User: How can a small binder hold a protein surface that mixes charged groups, exposed backbone and greasy side chains, when water competes for every polar contact? The target is a nicotinamidase-related amidase from Ruminococcus.

Target sequence: MKNCLVIVDLQNGFINENTAHLPHKIAEFISSHDCFDSIVATRYCNTSETACFRFGGWKECMSGTLASELVSDITPYVMRSFDKTTYSGLTSEFRNFIKNECFDKMYFCGVNTDCCVLATVFSCYDSVQDCAVISDLCASTLGEEKHRNAIDLLKDNITAERVVGSCNIP

Starting 64-residue minibinder: GLSRKEGRRLIRKILPEFAAEMKAQGNDAWNKVNSKEYKELLEEKMKRDVKDPEDLEYLRSYVR

Here is the predicted structure of the unmutated complex.
């Protein structure tokens, strides 16, 4: 089987008390699993033109800053990064990558479970790409309740079978 | 060509080696995966350290 691991927005600016465990945990997971043909990341790269900036007044994680960089724990394993200015990572560049690689399954981890992870996974599901969320490798900067609510939504909308624990991946 | 398992093993060797070498040199590029500098330095490492032409072509297609 040809599988992809997608690490969503695991950037310095998204690390807080609720997400600080993820960089090391995801790096350990990658080191202990050899089943992924590609390991890629997405980055939210904020600009003055994004919806978050214009509508929400959110000026964090600006493109070109330290906050926008991927956490150093995972960069030794990531072959490619897909920059985005949207919640969903399924940009035209990422769609072309998926089309060219023809993955059997794509596995999602990272932040936030209730935002960019959710949006990206729904986009992939809608594109009829078999996908799963690795729930213990996701988190929300907004806390455990937001994360848990997003996991429940994912189970209901992409099937519970597609929400898996890292220990259940061979 | 390389099997999928052999290709994954090659990637898992080369990318961490690149990061370690750049860190040892005090070069911050290893942490900026999509940058022009990262891609150029990675290509230099691959050409220097990967002798088998099939392995080199595999790596180039993987990191493209």
């Amino acid at each position: 089987m040809k599988n992809c691991l997608v690490i969503v927005d695991l950037q310095n600016g998204f690390i807080n008390e609720n997400t600080a465990h993820l960089p090391h945990k995801i790096a350990e997971f990658i080191s202990s699993h050899d089943c992924f043909d590609s390991i890629v990341a997405t980055r939210y790269c904020n600009t003055s033109e994004t919806a978050c900036f214009r509508f929400g007044g959110w000026k964090e994680c600006m493109s070109g800053t330290l906050a926008s960089e991927l956490v150093s724990d995972i960069t030794p394993y990531v072959m490619r990064s897909f920059d985005k200015t949207t919640y969903s990572g399924l940009t035209s560049e990422f769609r072309n990558f998926i089309k060219n690689e023809c993955f059997d399954k794509m596995y999602f981890c990272g932040v936030n479970t209730d935002c960019c992870v959710l949006a990206t996974v729904f986009s992939c599901y809608d594109s009829v790409q078999d996908c799963a969320v690795i729930s213990d490798l996701c988190a929300s900067t907004l806390g455990e309740e937001k994360h848990r609510n997003a996991i429940d939504l994912l189970k209901d909308n992409i099937t519970a079978e597609r929400v898996v624990g890292s220990c259940n991946i061979p | 060509g390389l099997s999928r398992k052999e290709g994954r093993r090659l990637i898992r060797k080369i990318l961490p080696e690149f990061a370690a070498e750049m860190k040892a040199q005090g070069n911050d590029a290893w942490n900026k995966v999509n940058s022009k500098e990262y891609k150029e330095l990675l290509e230099e490492k691959m050409k220097r350290d990967v002798k088998d032409p099939e392995d080199l072509e595999y790596l180039r297609s993987y990191v493209r």

Model: It has to match the surface's shape while replacing the hydrogen bonds of the water it displaces. All structures and binding outcomes here are computed predictions, not measurements.

User: The starting binder has no reliable pose, so its loop residue Val33 has no assignable contacts. What does p.Val33Pro do?

Model: It is predicted to diminish binding. The mutant also lacks a reliable pose, so contacts cannot explain why. The starting design remains the current lead.

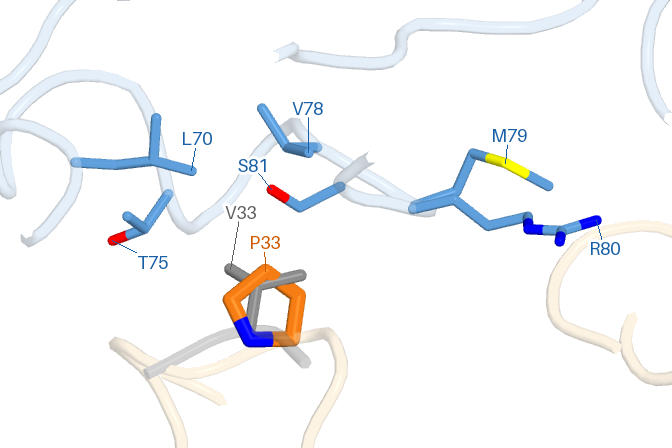
Binder p.Val33Pro near target Thr75 and Ser81, with the old side chain gray, the new one orange and target residues blue. These views use one predicted model apiece and draw its polar contacts as dashes; a bond that most other predictions lack is treated as absent in the text.

User: What about p.Tyr62Glu in helix 3, where the tyrosine's partners are likewise unknown?

Model: Predicted binding gets a boost, making this the current lead. Glu62 rests against target Met79 but also lies near the like-charged target Glu101, so the contacts offer no clear explanation.

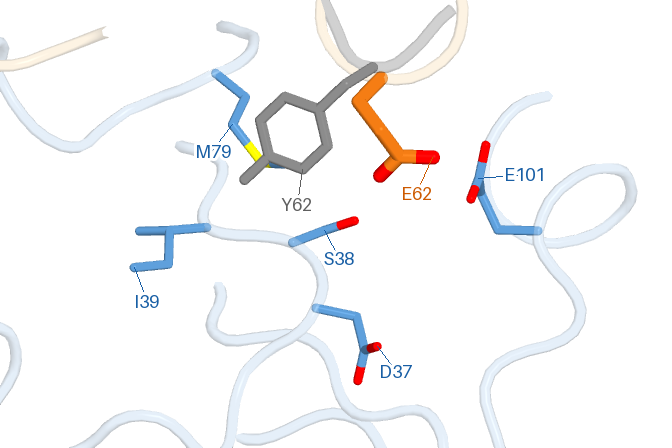
Binder p.Tyr62Glu near target Met79 and Glu101.

User: Binder Ala19 now touches target Pro76, and binder Asn34 touches target Ser81. How does p.Ala19Glu + p.Asn34Glu fare?

Model: The pair is predicted to diminish binding greatly, leaving no dependable pose. Burying new charges in helix 1 and the loop may be costly, but neither substitution is isolated.

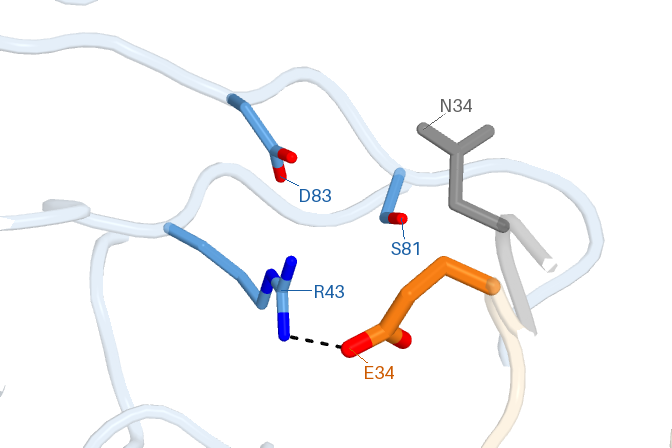
Binder p.Asn34Glu near target Arg43, Ser81 and Asp83.

User: In binder helix 1, Pro16 meets target Tyr77. What happens with p.Pro16Leu?

Model: A large boost in binding is predicted, and Leu16 joins Glu62 in the current lead. It keeps that contact, while binder Arg12 gains target Ile30 and binder Asn31 gains target Ser72. Replacing proline probably steadies the helix, and leucine offers the ring a nonpolar partner.

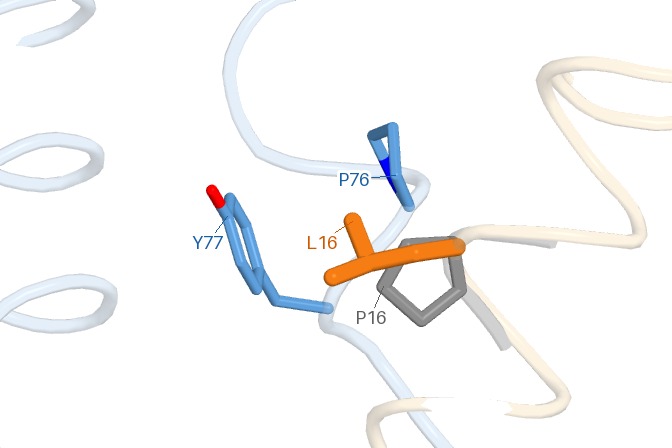
Binder p.Pro16Leu near target Pro76 and Tyr77.

User: Ile11, on the same helix, lies against target Met79. And p.Ile11Trp?

Model: Modelled binding diminishes sharply. Tryptophan touches target Ser38, Ile39 and Met79 and hydrogen-bonds to the target's Asp37 backbone. Despite the added contacts, it may be too bulky to fit comfortably.

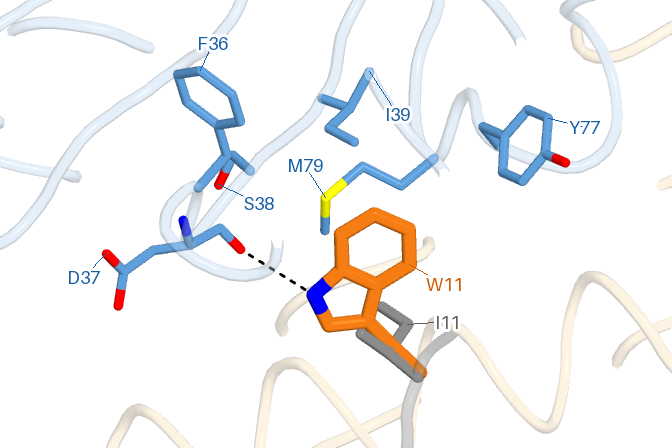
Binder p.Ile11Trp near target Asp37, Ile39 and Met79.

User: What if p.Leu16Asn replaces the leucine against target Tyr77?

Model: That is predicted to diminish binding greatly. Asn16 only grazes target Pro76 and Tyr77. Lost nonpolar packing probably outweighs a new salt bridge between binder Lys5 and target Asp34.

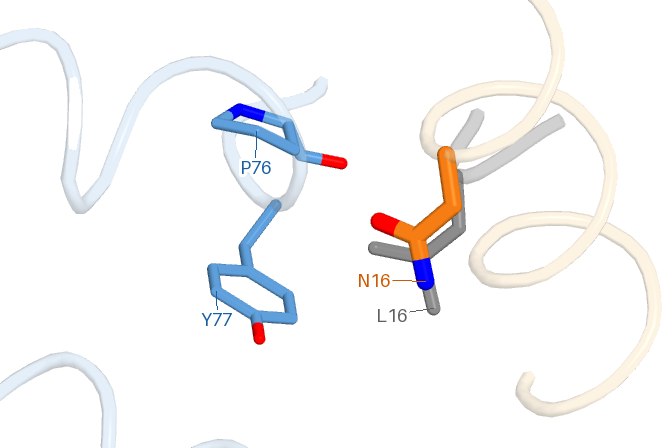
Binder p.Leu16Asn near target Pro76 and Tyr77.

User: Ala24 in binder helix 1 has no lasting target contact. Does p.Ala24Glu matter?

Model: It diminishes predicted binding. Glu24 finds no steady partner either, while binder Arg4 gains a hydrogen bond to the target's Met1 backbone and binder Val33 reaches target Leu70. These contacts do not explain the loss.

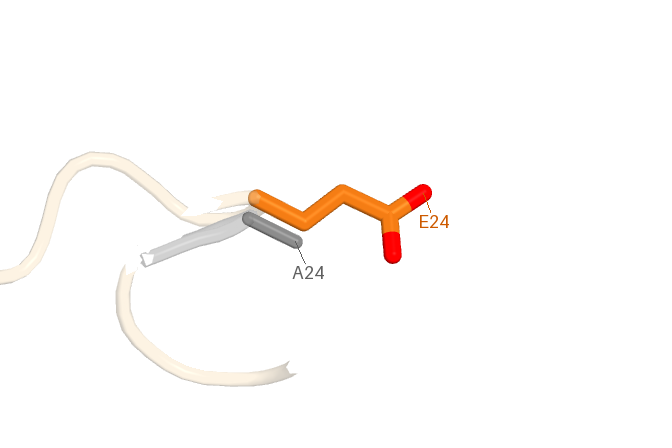
Binder p.Ala24Glu, with no target residue close enough to draw.

User: Arg4 in binder helix 1 touches target Lys2 and forms a salt bridge with target Asp37. What of p.Arg4Leu?

Model: Binding is expected to diminish steeply. Leucine merely brushes target Met1 and Asp37, suggesting that arginine's charge and reach both matter.

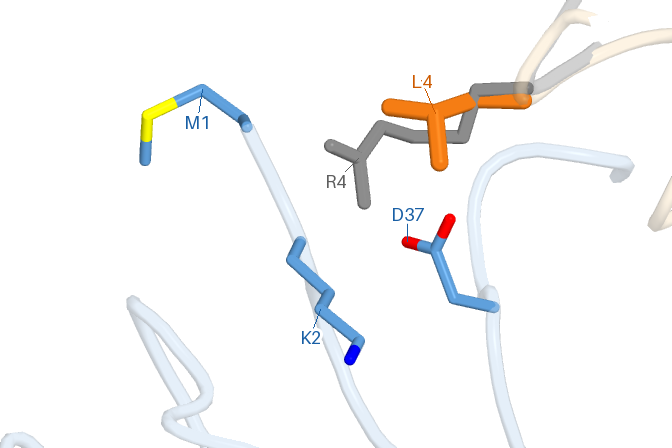
Binder p.Arg4Leu near target Met1, Lys2 and Asp37.

User: Back at binder Leu16, beside target Tyr77, what does p.Leu16Phe do?

Model: It is predicted to diminish binding. The pose shifts: Phe16 contacts target His24, Ala27, Glu28 and Ser31, with a backbone hydrogen bond to target Tyr77. Binder Arg9 and Arg12 gain contacts, but binder Arg4 loses its salt bridge and Arg8 loses packing. The larger ring may not fit the earlier arrangement.

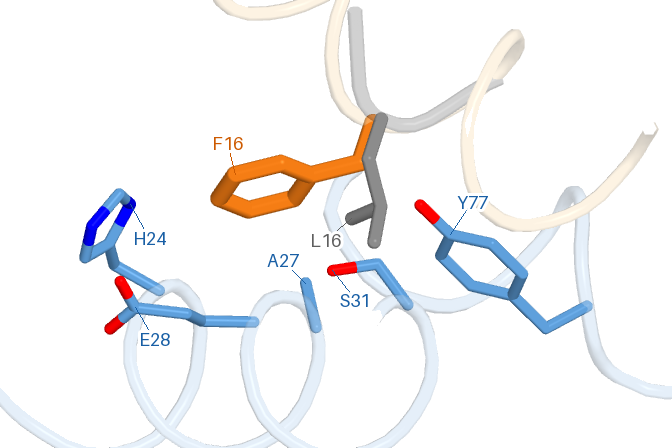
Binder p.Leu16Phe near target His24, Glu28 and Tyr77, with the old binder laid onto the new pose.

User: In the binder loop, Trp30 touches target Ser72, Thr75 and Pro76, while Asn34 hydrogen-bonds to target Asp83 and the Ser81 backbone. How about p.Trp30Asp + p.Asn34His?

Model: Computed binding is greatly diminished, and the pose becomes uncertain. Lost aromatic packing, disrupted hydrogen bonds or both could be responsible.

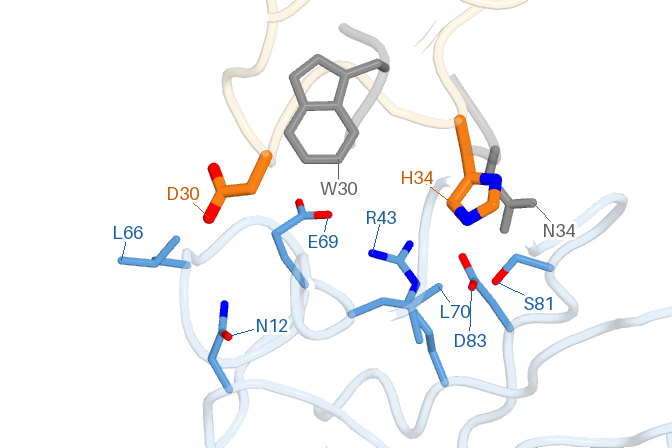
Binder p.Trp30Asp + p.Asn34His, laid onto the earlier pose, near target Glu69, Ser81 and Asp83.

User: Binder Arg12 hydrogen-bonds to the target backbone at Ile30 and His33, and binder Ala19 meets target Pro76. What follows from p.Arg12Phe + p.Ala19Gly?

Model: Together they strongly diminish predicted binding, with no trustworthy pose. Phenylalanine cannot make those bonds, and glycine may loosen helix 1, though their effects cannot be separated.

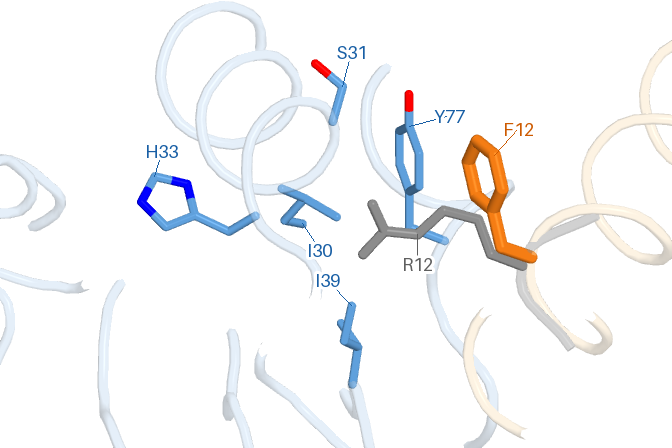
Binder p.Arg12Phe, laid onto the earlier pose, near target Ile30 and His33.

User: And p.Ile11Arg, replacing the isoleucine against target Met79?

Model: This mutant is predicted to diminish binding greatly. Arginine keeps that contact and hydrogen-bonds to the target backbone at Phe36 and Asp37, which perhaps fails to repay burying a long, charged side chain.

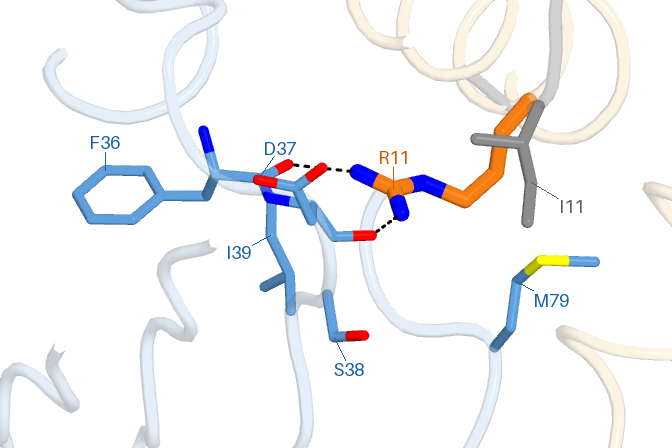
Binder p.Ile11Arg near target Phe36, Asp37 and Met79.

User: Binder Arg8 lies along target Asp34 through Asp37, bonding to the former's backbone and pairing with the latter's charge. Binder Arg12 holds the target's Ile30 and His33 backbone. What about p.Arg8Leu + p.Arg12Phe?

Model: Expected binding diminishes severely, and no reliable pose remains. Stripping polar anchors from helix 1 is the likely cause, although each substitution's share is unknown.

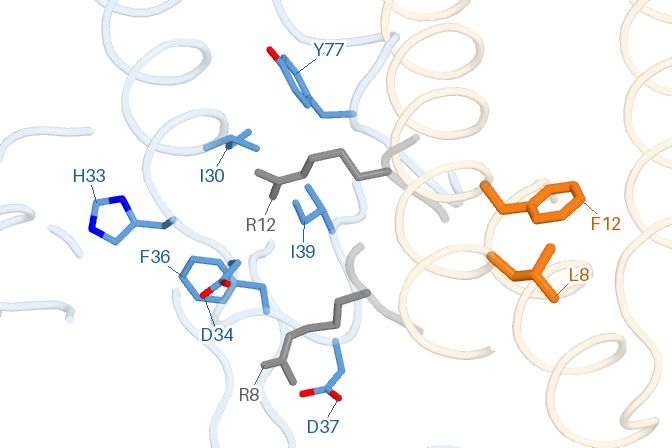
Binder p.Arg8Leu + p.Arg12Phe, laid onto the earlier pose, near target Ile30, Asp34 and Asp37.

User: What does p.Asn34Phe do alone, given the asparagine's hydrogen bonds to target Ser81 and Asp83?

Model: It greatly diminishes modelled binding and leaves the pose unresolved. This loop position probably needs a compact side chain that can hydrogen-bond.

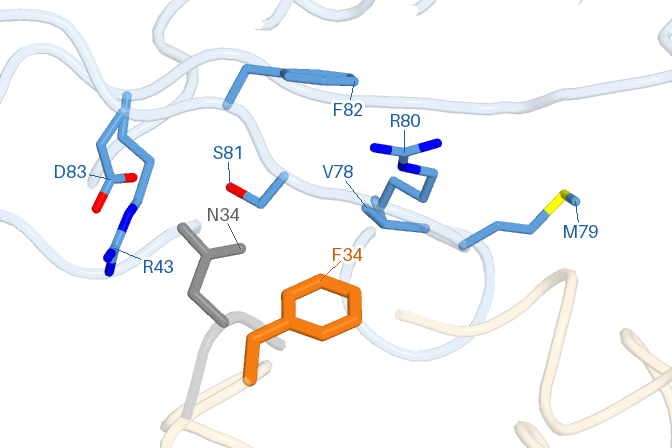
Binder p.Asn34Phe near target Ser81 and Asp83.

User: Binder loop residue Asn31 touches target Ser72 and hydrogen-bonds to target Thr75, while binder Glu62 sits near target Glu101. How does p.Asn31Leu + p.Glu62Tyr fare?

Model: The pair is predicted to boost binding greatly, and both enter the current lead. Leu31 rests on target Ser72, and the restored Tyr62 on target Asp37 and Met79. Binder Arg8 trades some packing for a salt bridge with target Asp34, and binder Arg12 reaches target Ile39 and Met79. Better packing and relieved repulsion may contribute, but neither substitution earns sole credit, especially as glutamate is favored at position 62 in the starting design.

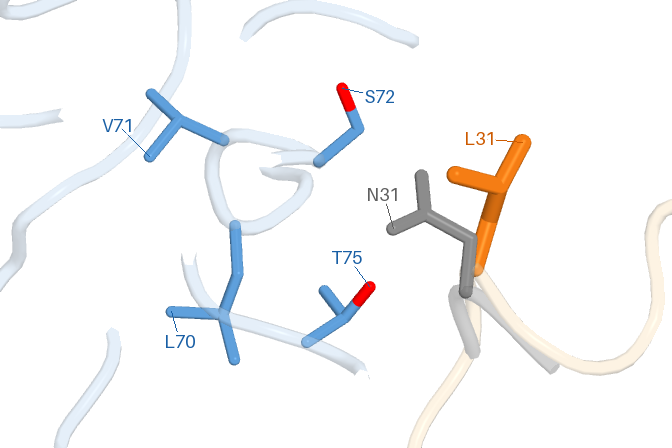
Binder p.Asn31Leu near target Ser72 and Thr75.

User: With binder Leu31 on target Ser72, what does p.Leu31Tyr bring?

Model: Predicted binding diminishes sharply. Tyrosine instead contacts target Leu66, Glu69 and Thr75, while binder Arg8 and Arg12 lose their newly gained contacts. The ring may unsettle how helix 1 sits.

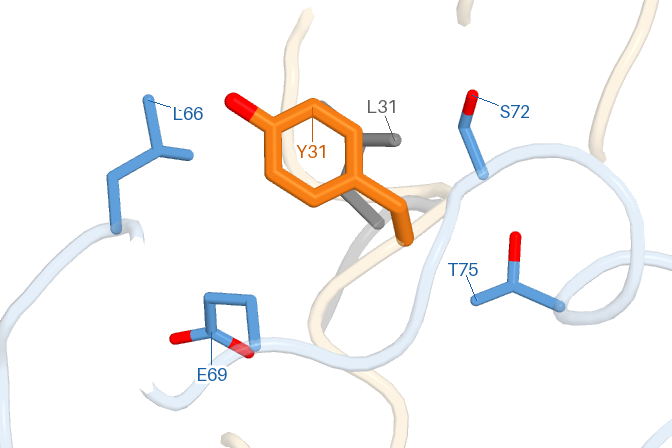
Binder p.Leu31Tyr near target Leu66, Glu69 and Thr75.

User: What about p.Ile11Leu, swapping the isoleucine on target Met79 for its isomer?

Model: That is predicted to diminish binding. Leucine keeps the contact, but binder Arg8 loses its bridge to target Asp34, and packing changes at binder Arg4 and Arg12. Side-chain shape seems to matter beyond greasiness.

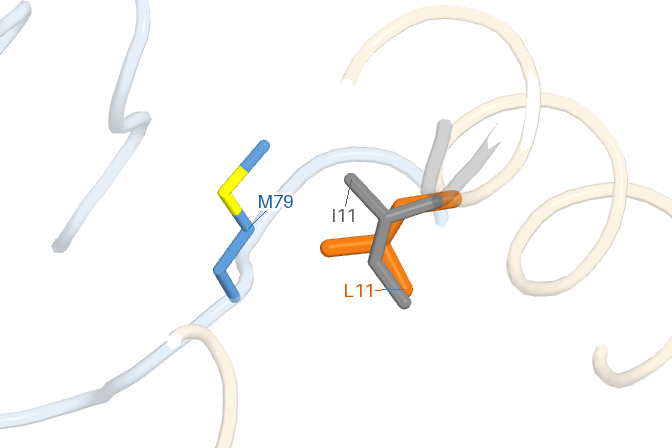
Binder p.Ile11Leu near target Met79.

User: Binder Leu16 meets target Tyr77, and binder Asn34 bonds to the target's Ser81 backbone. And p.Leu16Val + p.Asn34Ile?

Model: Computed binding diminishes greatly, without a dependable pose. Valine is shorter and less suited to helices, and isoleucine's side chain cannot hydrogen-bond, so either could contribute.

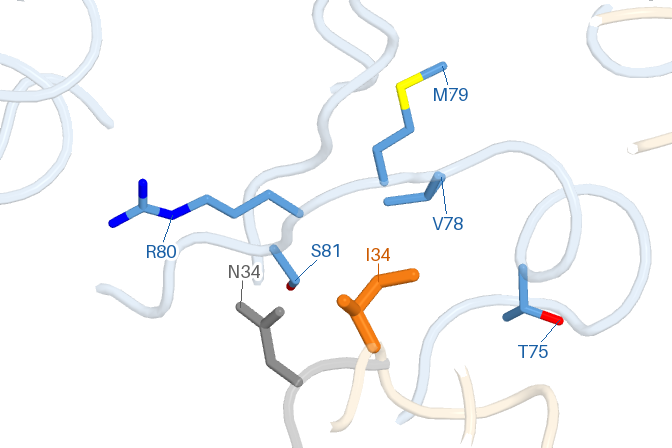
Binder p.Asn34Ile near target Arg80 and Ser81.

User: Binder Arg4 bonds to the target's Met1 backbone and pairs with target Asp37. What does p.Arg4Tyr do?

Model: Binding is predicted to diminish. Tyrosine lies against target Lys2 and Asp37, and binder Arg8 loses its bridge to target Asp34. Ring packing apparently compensates only partly for the missing charge.

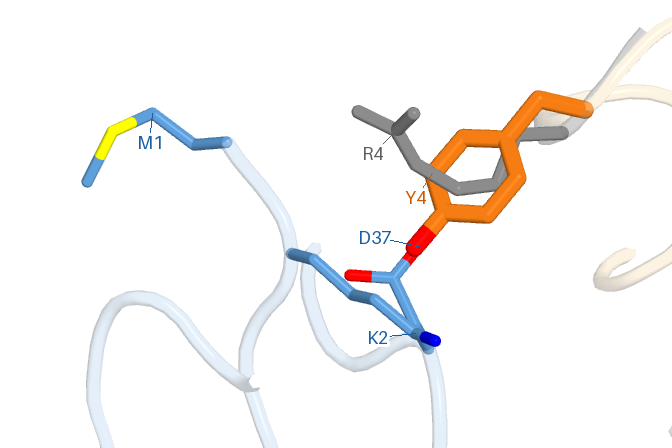
Binder p.Arg4Tyr near target Lys2 and Asp37.

User: Which design is best overall?

Model: The current lead, p.Pro16Leu + p.Asn31Leu relative to the start, with a large predicted boost in binding and a confidently modelled interface.

Final sequence: GLSRKEGRRLIRKILLEFAAEMKAQGNDAWLKVNSKEYKELLEEKMKRDVKDPEDLEYLRSYVR

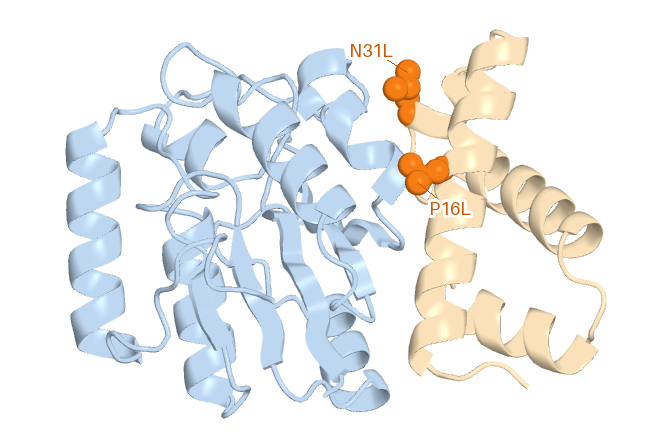
The final complex, with the target pale blue, the binder pale orange and side chains that differ from the start as orange spheres.

User: What does this target want from a binder?

Model: The predictions favor arginines along binder helix 1: Arg4, Arg8 and Arg9 meet the acidic patch of target Asp34 and Asp37, while Arg12 bonds to target backbone. Beside them belong modest nonpolar side chains, with binder Ile11 and Leu15 on target Met79, Leu16 on target Tyr77, and Ala19 on target Pro76. Binder Tyr62 and Val63 also cover that methionine.

In the binder loop, they favor Trp30 and Leu31 against target Ser72, and Asn34 bonded to the target's Ser81 backbone. They argue against removing the arginine anchors, replacing binder Ile11 or Asn34, placing aromatic rings at binder positions 16 or 31, or putting proline or asparagine at 16.